Fitting a nanobody to a polyketide cyclase

A phenylalanine on a helix offers its flat, nonpolar ring at a surface site of our target, a polyketide cyclase from a Verrucomicrobiaceae bacterium. Nearby loops add prolines and another phenylalanine, while strands supply threonine, histidine and asparagine. The binder is a 126-residue nanobody. All structures and binding effects described here come from a structure prediction model, not from laboratory measurements.

The target sequence is: MPQQDRPDAVIHNSRILSASPDKVFAAFENPDKLATWWGPAGFTNTFGNFEFVPGGNWIFTMHGPNGTDHHNESVFLEIVKDRRIVLEHTVQPWFRLTVALTPDGRGTLLTWNQEFESPEFAAQIREFCGKANEQVLDRLQSLLAGD

The starting nanobody is: EVQLLESGGGLVQAGDSLRLSCAASGRTISTYDVGWFRQAPGKEREFVAAILSFLDYTYYADSVKGRFTISRDNAKNTVYLQMNSLKPEDTAIYYCAARKSPWLLLDFSEGRFDYWGQGTQVTVSS

This is the structural model for those sequences.
């Protein structure tokens, strides 16, 4: 029986990018590029460990524009070149992020599915997190346009 | 260490508004999650509202949602609690508290907060 009225633990974003899937994928694969666009507007990053392979660790600090530091630990669960990246954020807040890249003409349809531990948590932050994710995707789009 | 001092409490009538201030010293308050808690006579201390260091995310207890607003003024190193439509049930000592957290911790139990003010009394008469 479909459960269409039940809470959803996933926060979804998508973006049509003019860059091809291989160029979009490279913006994740290259730590110098990834550090420049990861996070909402005004955030910067310091990477400690970046092992871009299945089972590899990604340890970094996001630096907020007000001088805050936010520690992040993630593990890559799946990496399919030019097509898909799955990672699990292993500190609070827990989430599993699936990024899928689908050819769209000469460009790419990027889908961003961020699953949190519970539907209740996702419901509390859905609009907030969705807007923050749009800022991340704006930064990715700007990086790719400047390449 | 951050040190916190609440002010702005007092005696008001039901329906009135009051703004509490939590002035910080020793450290910049913008890098902390800040919460307001309250304790009515004979009751346990309960969560009221919080503003997190991550993008100033705010969260409110159901009993105050829509009536209270938490905000941060980084220039004054101060967090405010604007309390509107006050009820006798809002009578309590109000405490501000601060913590460092990873970035989006939505557990607001008092044990998650490390630094506490001494409190300010709010009394709402009918």
């Amino acid at each position: 029986m479909p459960q269409q009225d039940r809470p959803d633990a996933v926060i979804h974003n998508s973006r049509i990018l003019s860059a091809s899937p291989d160029k979009v994928f490279a913006a994740f694969e290259n730590p110098d590029k990834l550090a420049t666009w990861w996070g909402p507007a005004g955030f910067t990053n310091t990477f400690g460990n970046f092992e871009f392979v299945p089972g590899g660790n990604w340890i970094f600090t996001m630096h907020g524009p007000n001088g805050t530091d936010h520690h992040n630990e993630s593990v890559f669960l799946e990496i399919v070149k030019d097509r898909r990246i799955v990672l699990e954020h292993t500190v609070q807040p827990w989430f599993r992020l699936t990024v899928a890249l689908t050819p769209d003409g000469r460009g790419t349809l990027l889908t961003w599915n961020q699953e949190f531990e519970s539907p209740e948590f996702a419901a509390q932050i859905r609009e907030f997190c969705g807007k923050a994710n749009e800022q991340v995707l704006d930064r990715l789009q700007s990086l790719l346009a400047g390449d | 260490e951050v040190q916190l001092l609440e002010s702005g409490g007092g005696l008001v009538q039901a329906g009135d508004s009051l703004r509490l201030s939590c002035a910080a010293s020793g450290r910049t308050i913008s890098t902390y999650d800040v919460g307001w808690f309250r304790q009515a006579p004979g009751k346990e201390r309960e969560f009221v509202a919080a503003i997190l260091s991550f993008l100033d995310y705010t969260y409110y207890a159901d009993s105050v949602k829509g009536r209270f607003t938490i905000s941060r003024d980084n220039a004054k190193n101060t967090v405010y609690l604007q309390m509107n439509s006050l009820k006798p049930e809002d009578t309590a000592i109000y405490y501000c508290a601060a913590r460092k957290s990873p970035w989006l911790l939505l557990d607001f139990s008092e044990g998650r907060f490390d630094y506490w003010g001494q409190g300010t009394q709010v009394t709402v008469s009918s």

Numbering runs sequentially along each chain and follows no antibody scheme. At the start, binder F54, L55 and Y57 in the CDR2 loop and L104 in CDR3 gather around target F128. Each variant is made from, and compared with, the best design so far, called the parent sequence.

True or false: L to T at position 104 weakens predicted binding? True, it becomes far weaker. In the parent sequence, this CDR3 leucine lies against target P93, I125 and F128, whereas the variant cannot be placed reliably on the target. Threonine is shorter and partly polar, so it probably fills that hydrophobic space poorly. L104 stays.

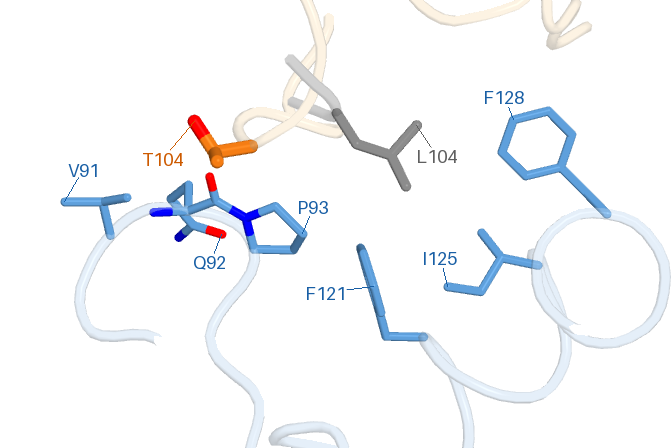
L to T at position 104, laid onto the parent's pose near target P93, I125 and F128, with the old side chain gray, the new one orange and target residues blue. Dashes in these pictures mark polar contacts in a single prediction; the discussion ignores those that don't recur across predictions.

So if I introduce F to Y at position 54 and Y to N at position 57, does predicted binding go down? Yes, it drops. In CDR2, the new Y54 still meets target F43, H70 and F128. Binder N57 keeps target F128 but loses I125 and a hydrogen bond to the backbone of Q124. That points toward position 57, although the two effects cannot be separated. Neither substitution is kept.

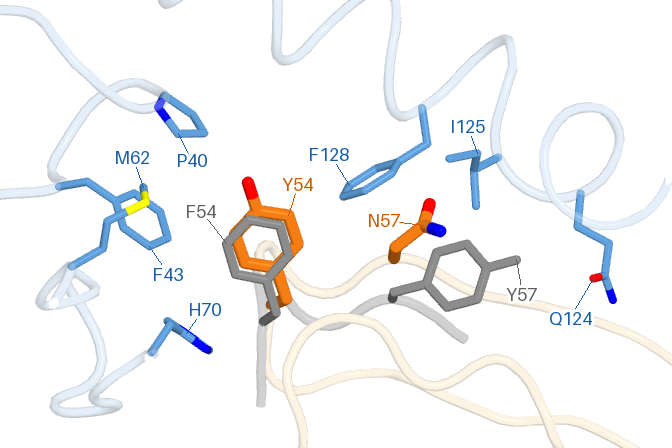
F to Y at position 54 and Y to N at position 57, with target F43, H70, Q124, I125 and F128.

Does combining Y to G at position 57, P to L at position 102 and W to V at position 103 improve the fit? No, predicted binding worsens. Binder G57 only grazes target F128, and L102 loses the proline's faint contact with target Q92. Binder W103 reaches target H70, H89 and P93, but valine reaches only H70, which binder F54 no longer touches. Lost aromatic surface is a plausible cause, and the parent sequence stands.

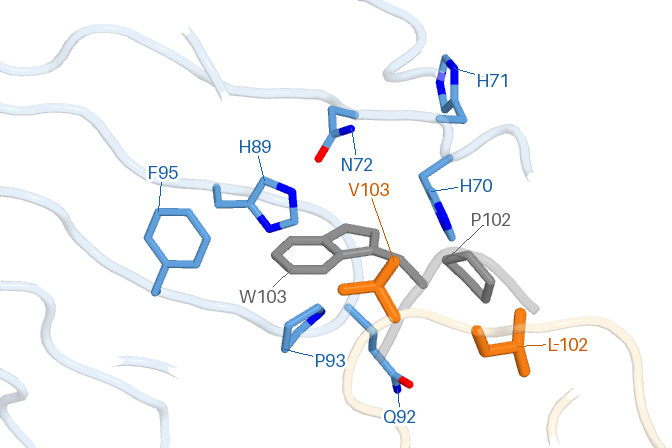
W to V at position 103 and P to L at position 102, with target H70, H89, Q92 and P93.

True or false: S to V at position 30 makes a weaker predicted binder? False; modelled binding barely shifts. This CDR1 serine skims target N66 and T68. Valine rests more fully against N66, and binder W103 gains contact with target N72, but extra contact brings no clear benefit here. Serine stays.

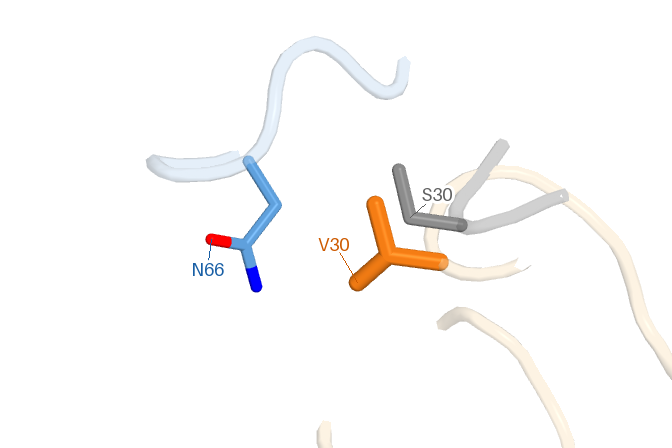
S to V at position 30, beside target N66.

If I introduce S to H at position 30, L to I at position 55 and L to S at position 106, does predicted binding go down? Yes, it drops sharply, and no dependable bound arrangement emerges. In the parent sequence, L55 nestles against target P40, F43 and F128, while L106 covers target F121 and Q124. Reshaping one leucine and making the other small and polar may disturb both patches, and the bulkier histidine could contribute. All three are discarded.

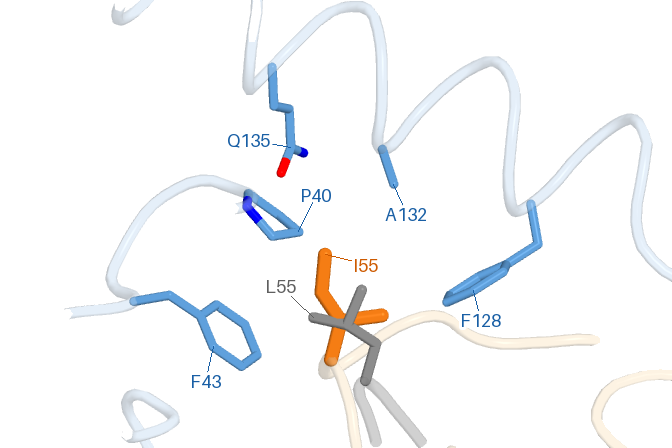
L to I at position 55, with target P40, F43 and F128.

Does the interface fit better with S to T at position 30, S to L at position 53 and L to I at position 55? No, computed binding is much worse, and the nanobody's placement becomes uncertain. Binder S53 lightly touches target T68 and H70, polar neighbors that may not suit leucine. Isoleucine branches nearer the backbone than leucine and may sit awkwardly at position 55, though it is not tested alone. The parent sequence remains.

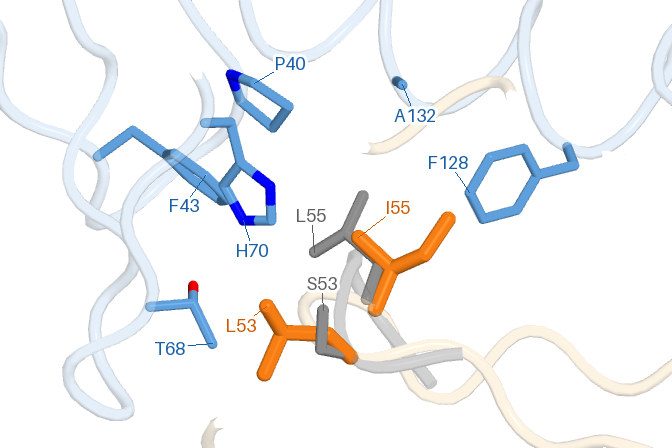
L to I at position 55 and S to L at position 53, laid onto the parent's pose near target F43, T68, H70 and F128.

True or false: T to S at position 31 with L to V at position 55 weakens predicted binding? True, it becomes weaker, with no trustworthy pose. Binder T31 loses a methyl group beside target T68, and valine has less reach toward target P40, F43 and F128. Either trim could loosen the packing, and neither is kept.

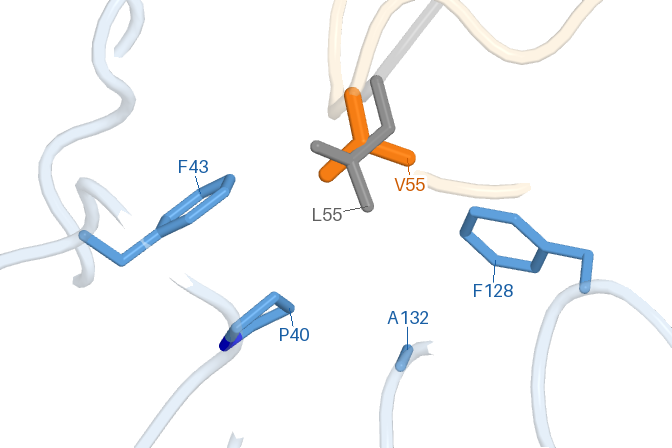
L to V at position 55, with target P40, F43 and F128.

So if I introduce W to F at position 103 and R to E at position 112, does predicted binding fall? No, it holds about steady. Phenylalanine preserves tryptophan's contacts with target H70, H89 and P93, suggesting that a smaller ring can do this job. Binder position 112 has no lasting target contact with either charge. The parent sequence is retained.

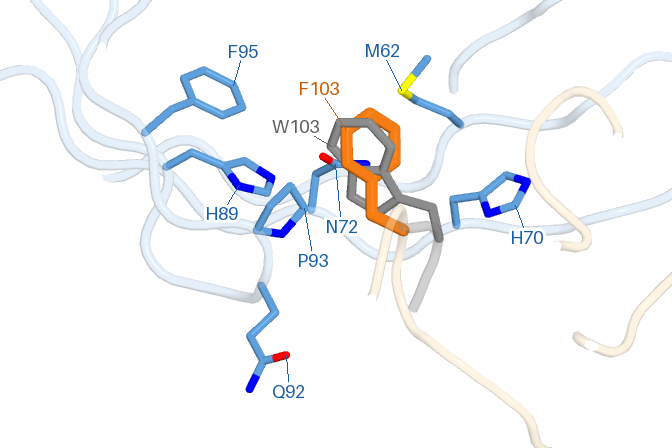
W to F at position 103, with target H70, H89 and P93.

Does S to R at position 53 with L to W at position 55 improve complementarity? No, modelled binding worsens greatly, and the complex has no reliable arrangement. Both new side chains are much larger. Arginine may crowd target T68 and H70, and tryptophan may overfill the space among target P40, F43 and F128. Both are dropped.

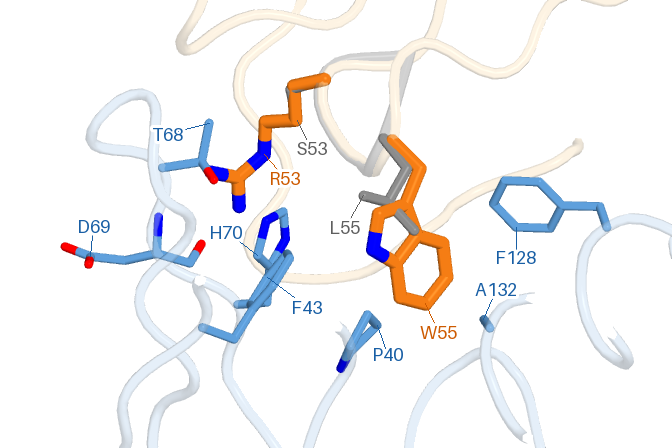
L to W at position 55 and S to R at position 53, laid onto the parent's pose near target P40, F43, H70 and F128.

True or false: Y to K at position 59 makes a weaker predicted binder? False, it is predicted to be stronger. The CDR2 tyrosine simply leans on target Q124, whereas lysine hydrogen-bonds to it. A flexible chain ending in a hydrogen-bond donor suits glutamine's amide oxygen, which likely explains the gain. Binder T31 also picks up contact with target G67. This variant becomes the parent sequence.

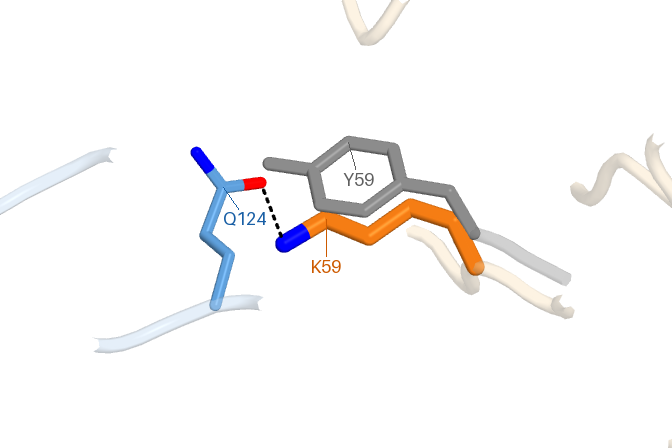
Y to K at position 59, beside target Q124.

If I now introduce S to E at position 53, Y to F at position 57 and W to Y at position 103, does predicted binding go down? No, it goes up. In the parent sequence, S53 bonds through its backbone to target N66; the longer glutamate instead hydrogen-bonds to target T68 and H70, both suitable partners for a carboxylate. Binder F57 keeps target I125 and F128 while giving up the bond to the Q124 backbone. Binder Y103 loses target F95, retains H70, P93 and a hydrogen bond to N72, and adds one to H89.

The new polar pairings may outweigh the losses, which include the bonds from binder S30 to target N66 and the contact of binder T31 with target T68. No single substitution can claim the credit, and all three carry forward.

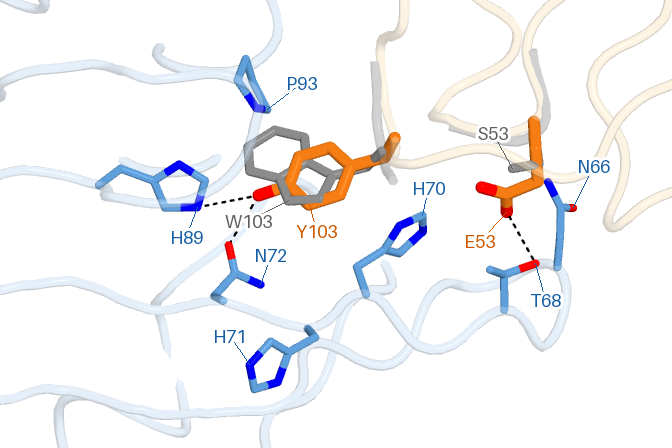
W to Y at position 103 and S to E at position 53, with target T68, H70, N72 and H89.

Does E to Q at position 53 with L to Y at position 106 improve the fit? No, predicted binding is far worse, with no convincing placement. Glutamine removes the charge facing target T68 and H70, while tyrosine may be too bulky where leucine meets target F121 and Q124. Either could be responsible, and E53 and L106 stay.

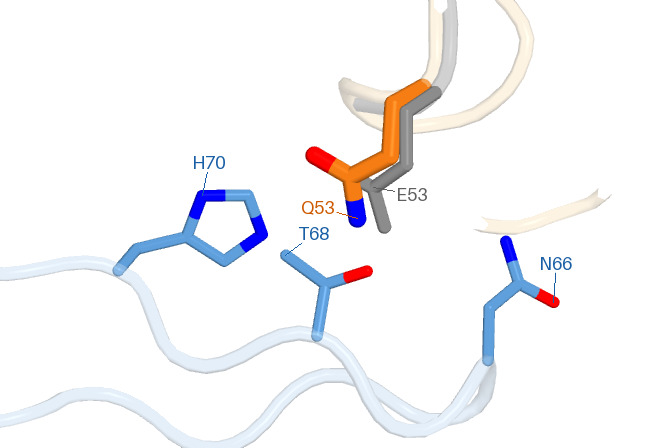
E to Q at position 53, laid onto the parent's pose near target N66, T68 and H70.

True or false: S to A at position 101 with Y to M at position 103 weakens predicted binding? False, it strengthens. Binder position 101 makes no steady contact either way. Methionine keeps target H70 and P93 but gives up tyrosine's hydrogen bonds to N72 and H89. Meanwhile, binder P102 gains target Q92 and binder L104 loses target I125. These contacts do not readily explain the improvement, though a flexible side chain or the alanine might let CDR3 settle better. Both substitutions join the parent sequence.

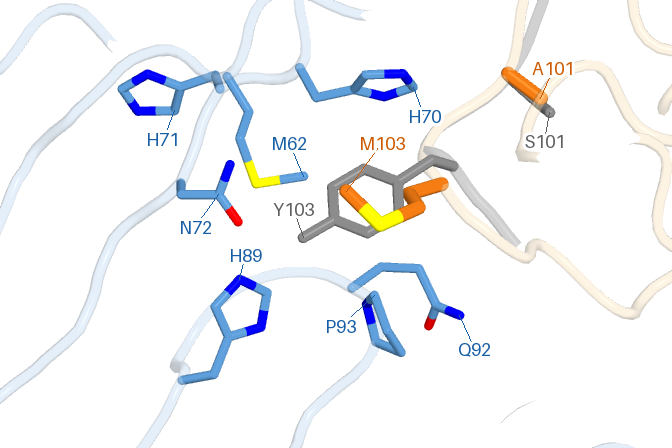
Y to M at position 103 and S to A at position 101, with target H70, N72, H89, Q92 and P93.

So if I introduce F to M at position 57, does predicted binding go down? Yes, it drops. Methionine still touches target I125 and F128, but its neighbors shift. Binder L104 loses target F128, binder P102 loses target Q92, and binder K59 moves its hydrogen bond to the backbone of target Q124. A new contact between binder E53 and target N66 apparently does not compensate. The rigid ring may help hold the interface in register, and F57 stays.

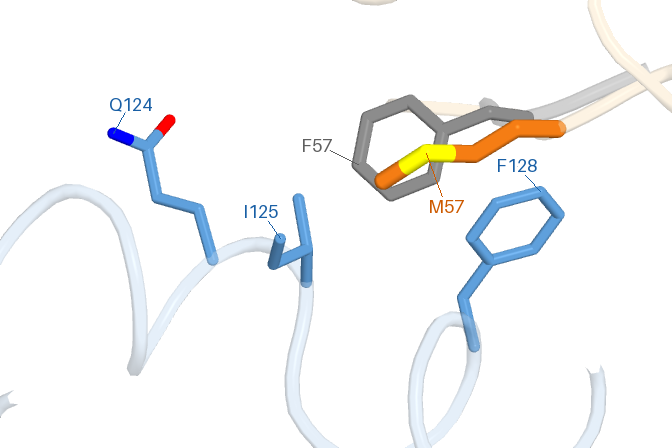
F to M at position 57, with target Q124, I125 and F128.

Does complementarity improve with F to G at position 54, L to D at position 55 and F to W at position 57? No, computed binding deteriorates severely, leaving no credible pose. All three parent residues touch target F128. Removing one ring, enlarging another and placing a charge beside target P40 and F43 probably dismantles this hydrophobic cluster. The variant is set aside.

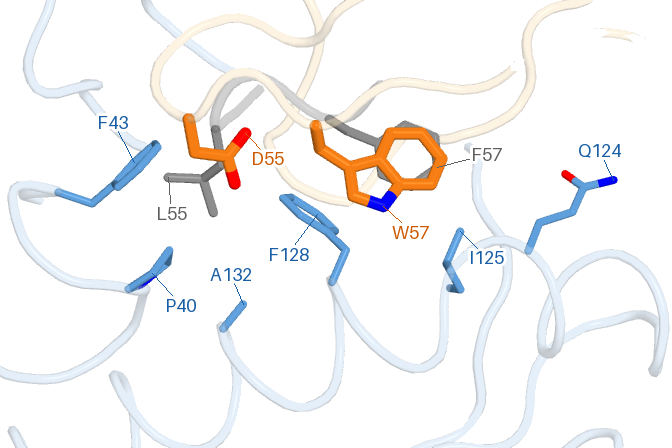
L to D at position 55 and F to W at position 57, with target P40, F43, I125 and F128.

True or false: S to T at position 30 makes a weaker predicted binder? False; expected binding hardly moves. Serine rests against target N66, while threonine only brushes it. Together with the valine result, this suggests that the contact matters little. S30 remains.

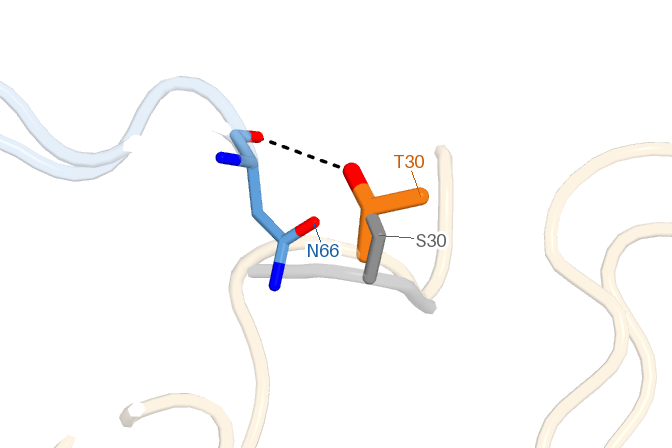
S to T at position 30, beside target N66.

If I introduce E to D at position 53, M to F at position 103 and D to G at position 114, does predicted binding fall? Yes, it falls. The shorter aspartate keeps the hydrogen bond to target T68 but loses the one to H70. Binder F103 meets target H70 and P93 as methionine does, position 114 still has no steady contact, and binder L104 loses target F128. Reduced reach at position 53 is one plausible cause, though it is not isolated. None of the three is kept.

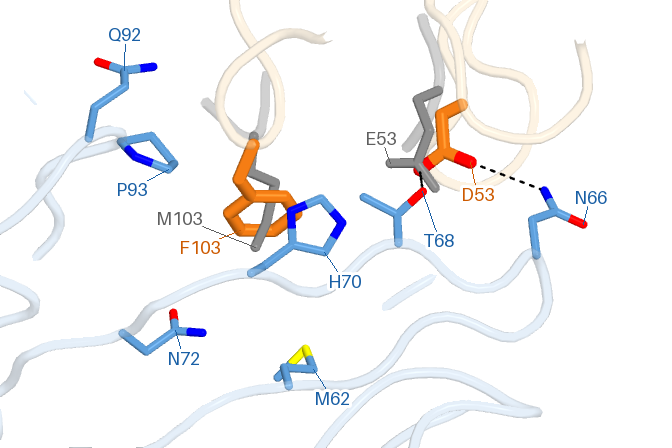
E to D at position 53 and M to F at position 103, with target T68, H70 and P93.

The best design overall carries S to E at position 53, Y to F at position 57, Y to K at position 59, S to A at position 101 and W to M at position 103. It is predicted to bind far better than the starting nanobody, with a confidently modelled interface.

Its sequence is: EVQLLESGGGLVQAGDSLRLSCAASGRTISTYDVGWFRQAPGKEREFVAAILEFLDFTKYADSVKGRFTISRDNAKNTVYLQMNSLKPEDTAIYYCAARKAPMLLLDFSEGRFDYWGQGTQVTVSS

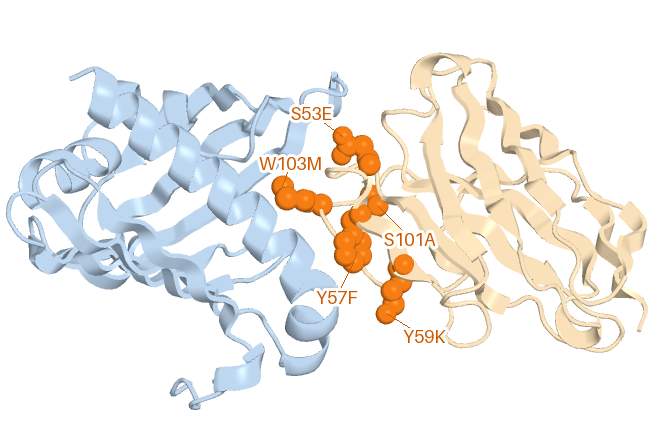
The whole final complex, with the target pale blue, the binder pale orange and side chains that differ from the start as orange spheres.

What, then, does this target want? The predictions favor a hydrophobic cluster around target F128, built from binder F54, L55, F57 and L104, with L106 covering target F121 and Q124. Single substitutions support phenylalanine over methionine at position 57 and leucine over threonine at 104. Every variant replacing L55 fares worse, though each also carries other changes.

Around that cluster, the predictions favor long polar side chains: lysine at binder position 59 for target Q124 and, on evidence from combined substitutions, glutamate at 53 for target T68 and H70. Binder position 103 accepts several sizable side chains against target H70 and P93, with methionine doing best alongside A101, while small changes at position 30 offer little. The changes to avoid are those that shrink the cluster's side chains, make them polar or overfill their space, along with shortening or neutralizing the glutamate.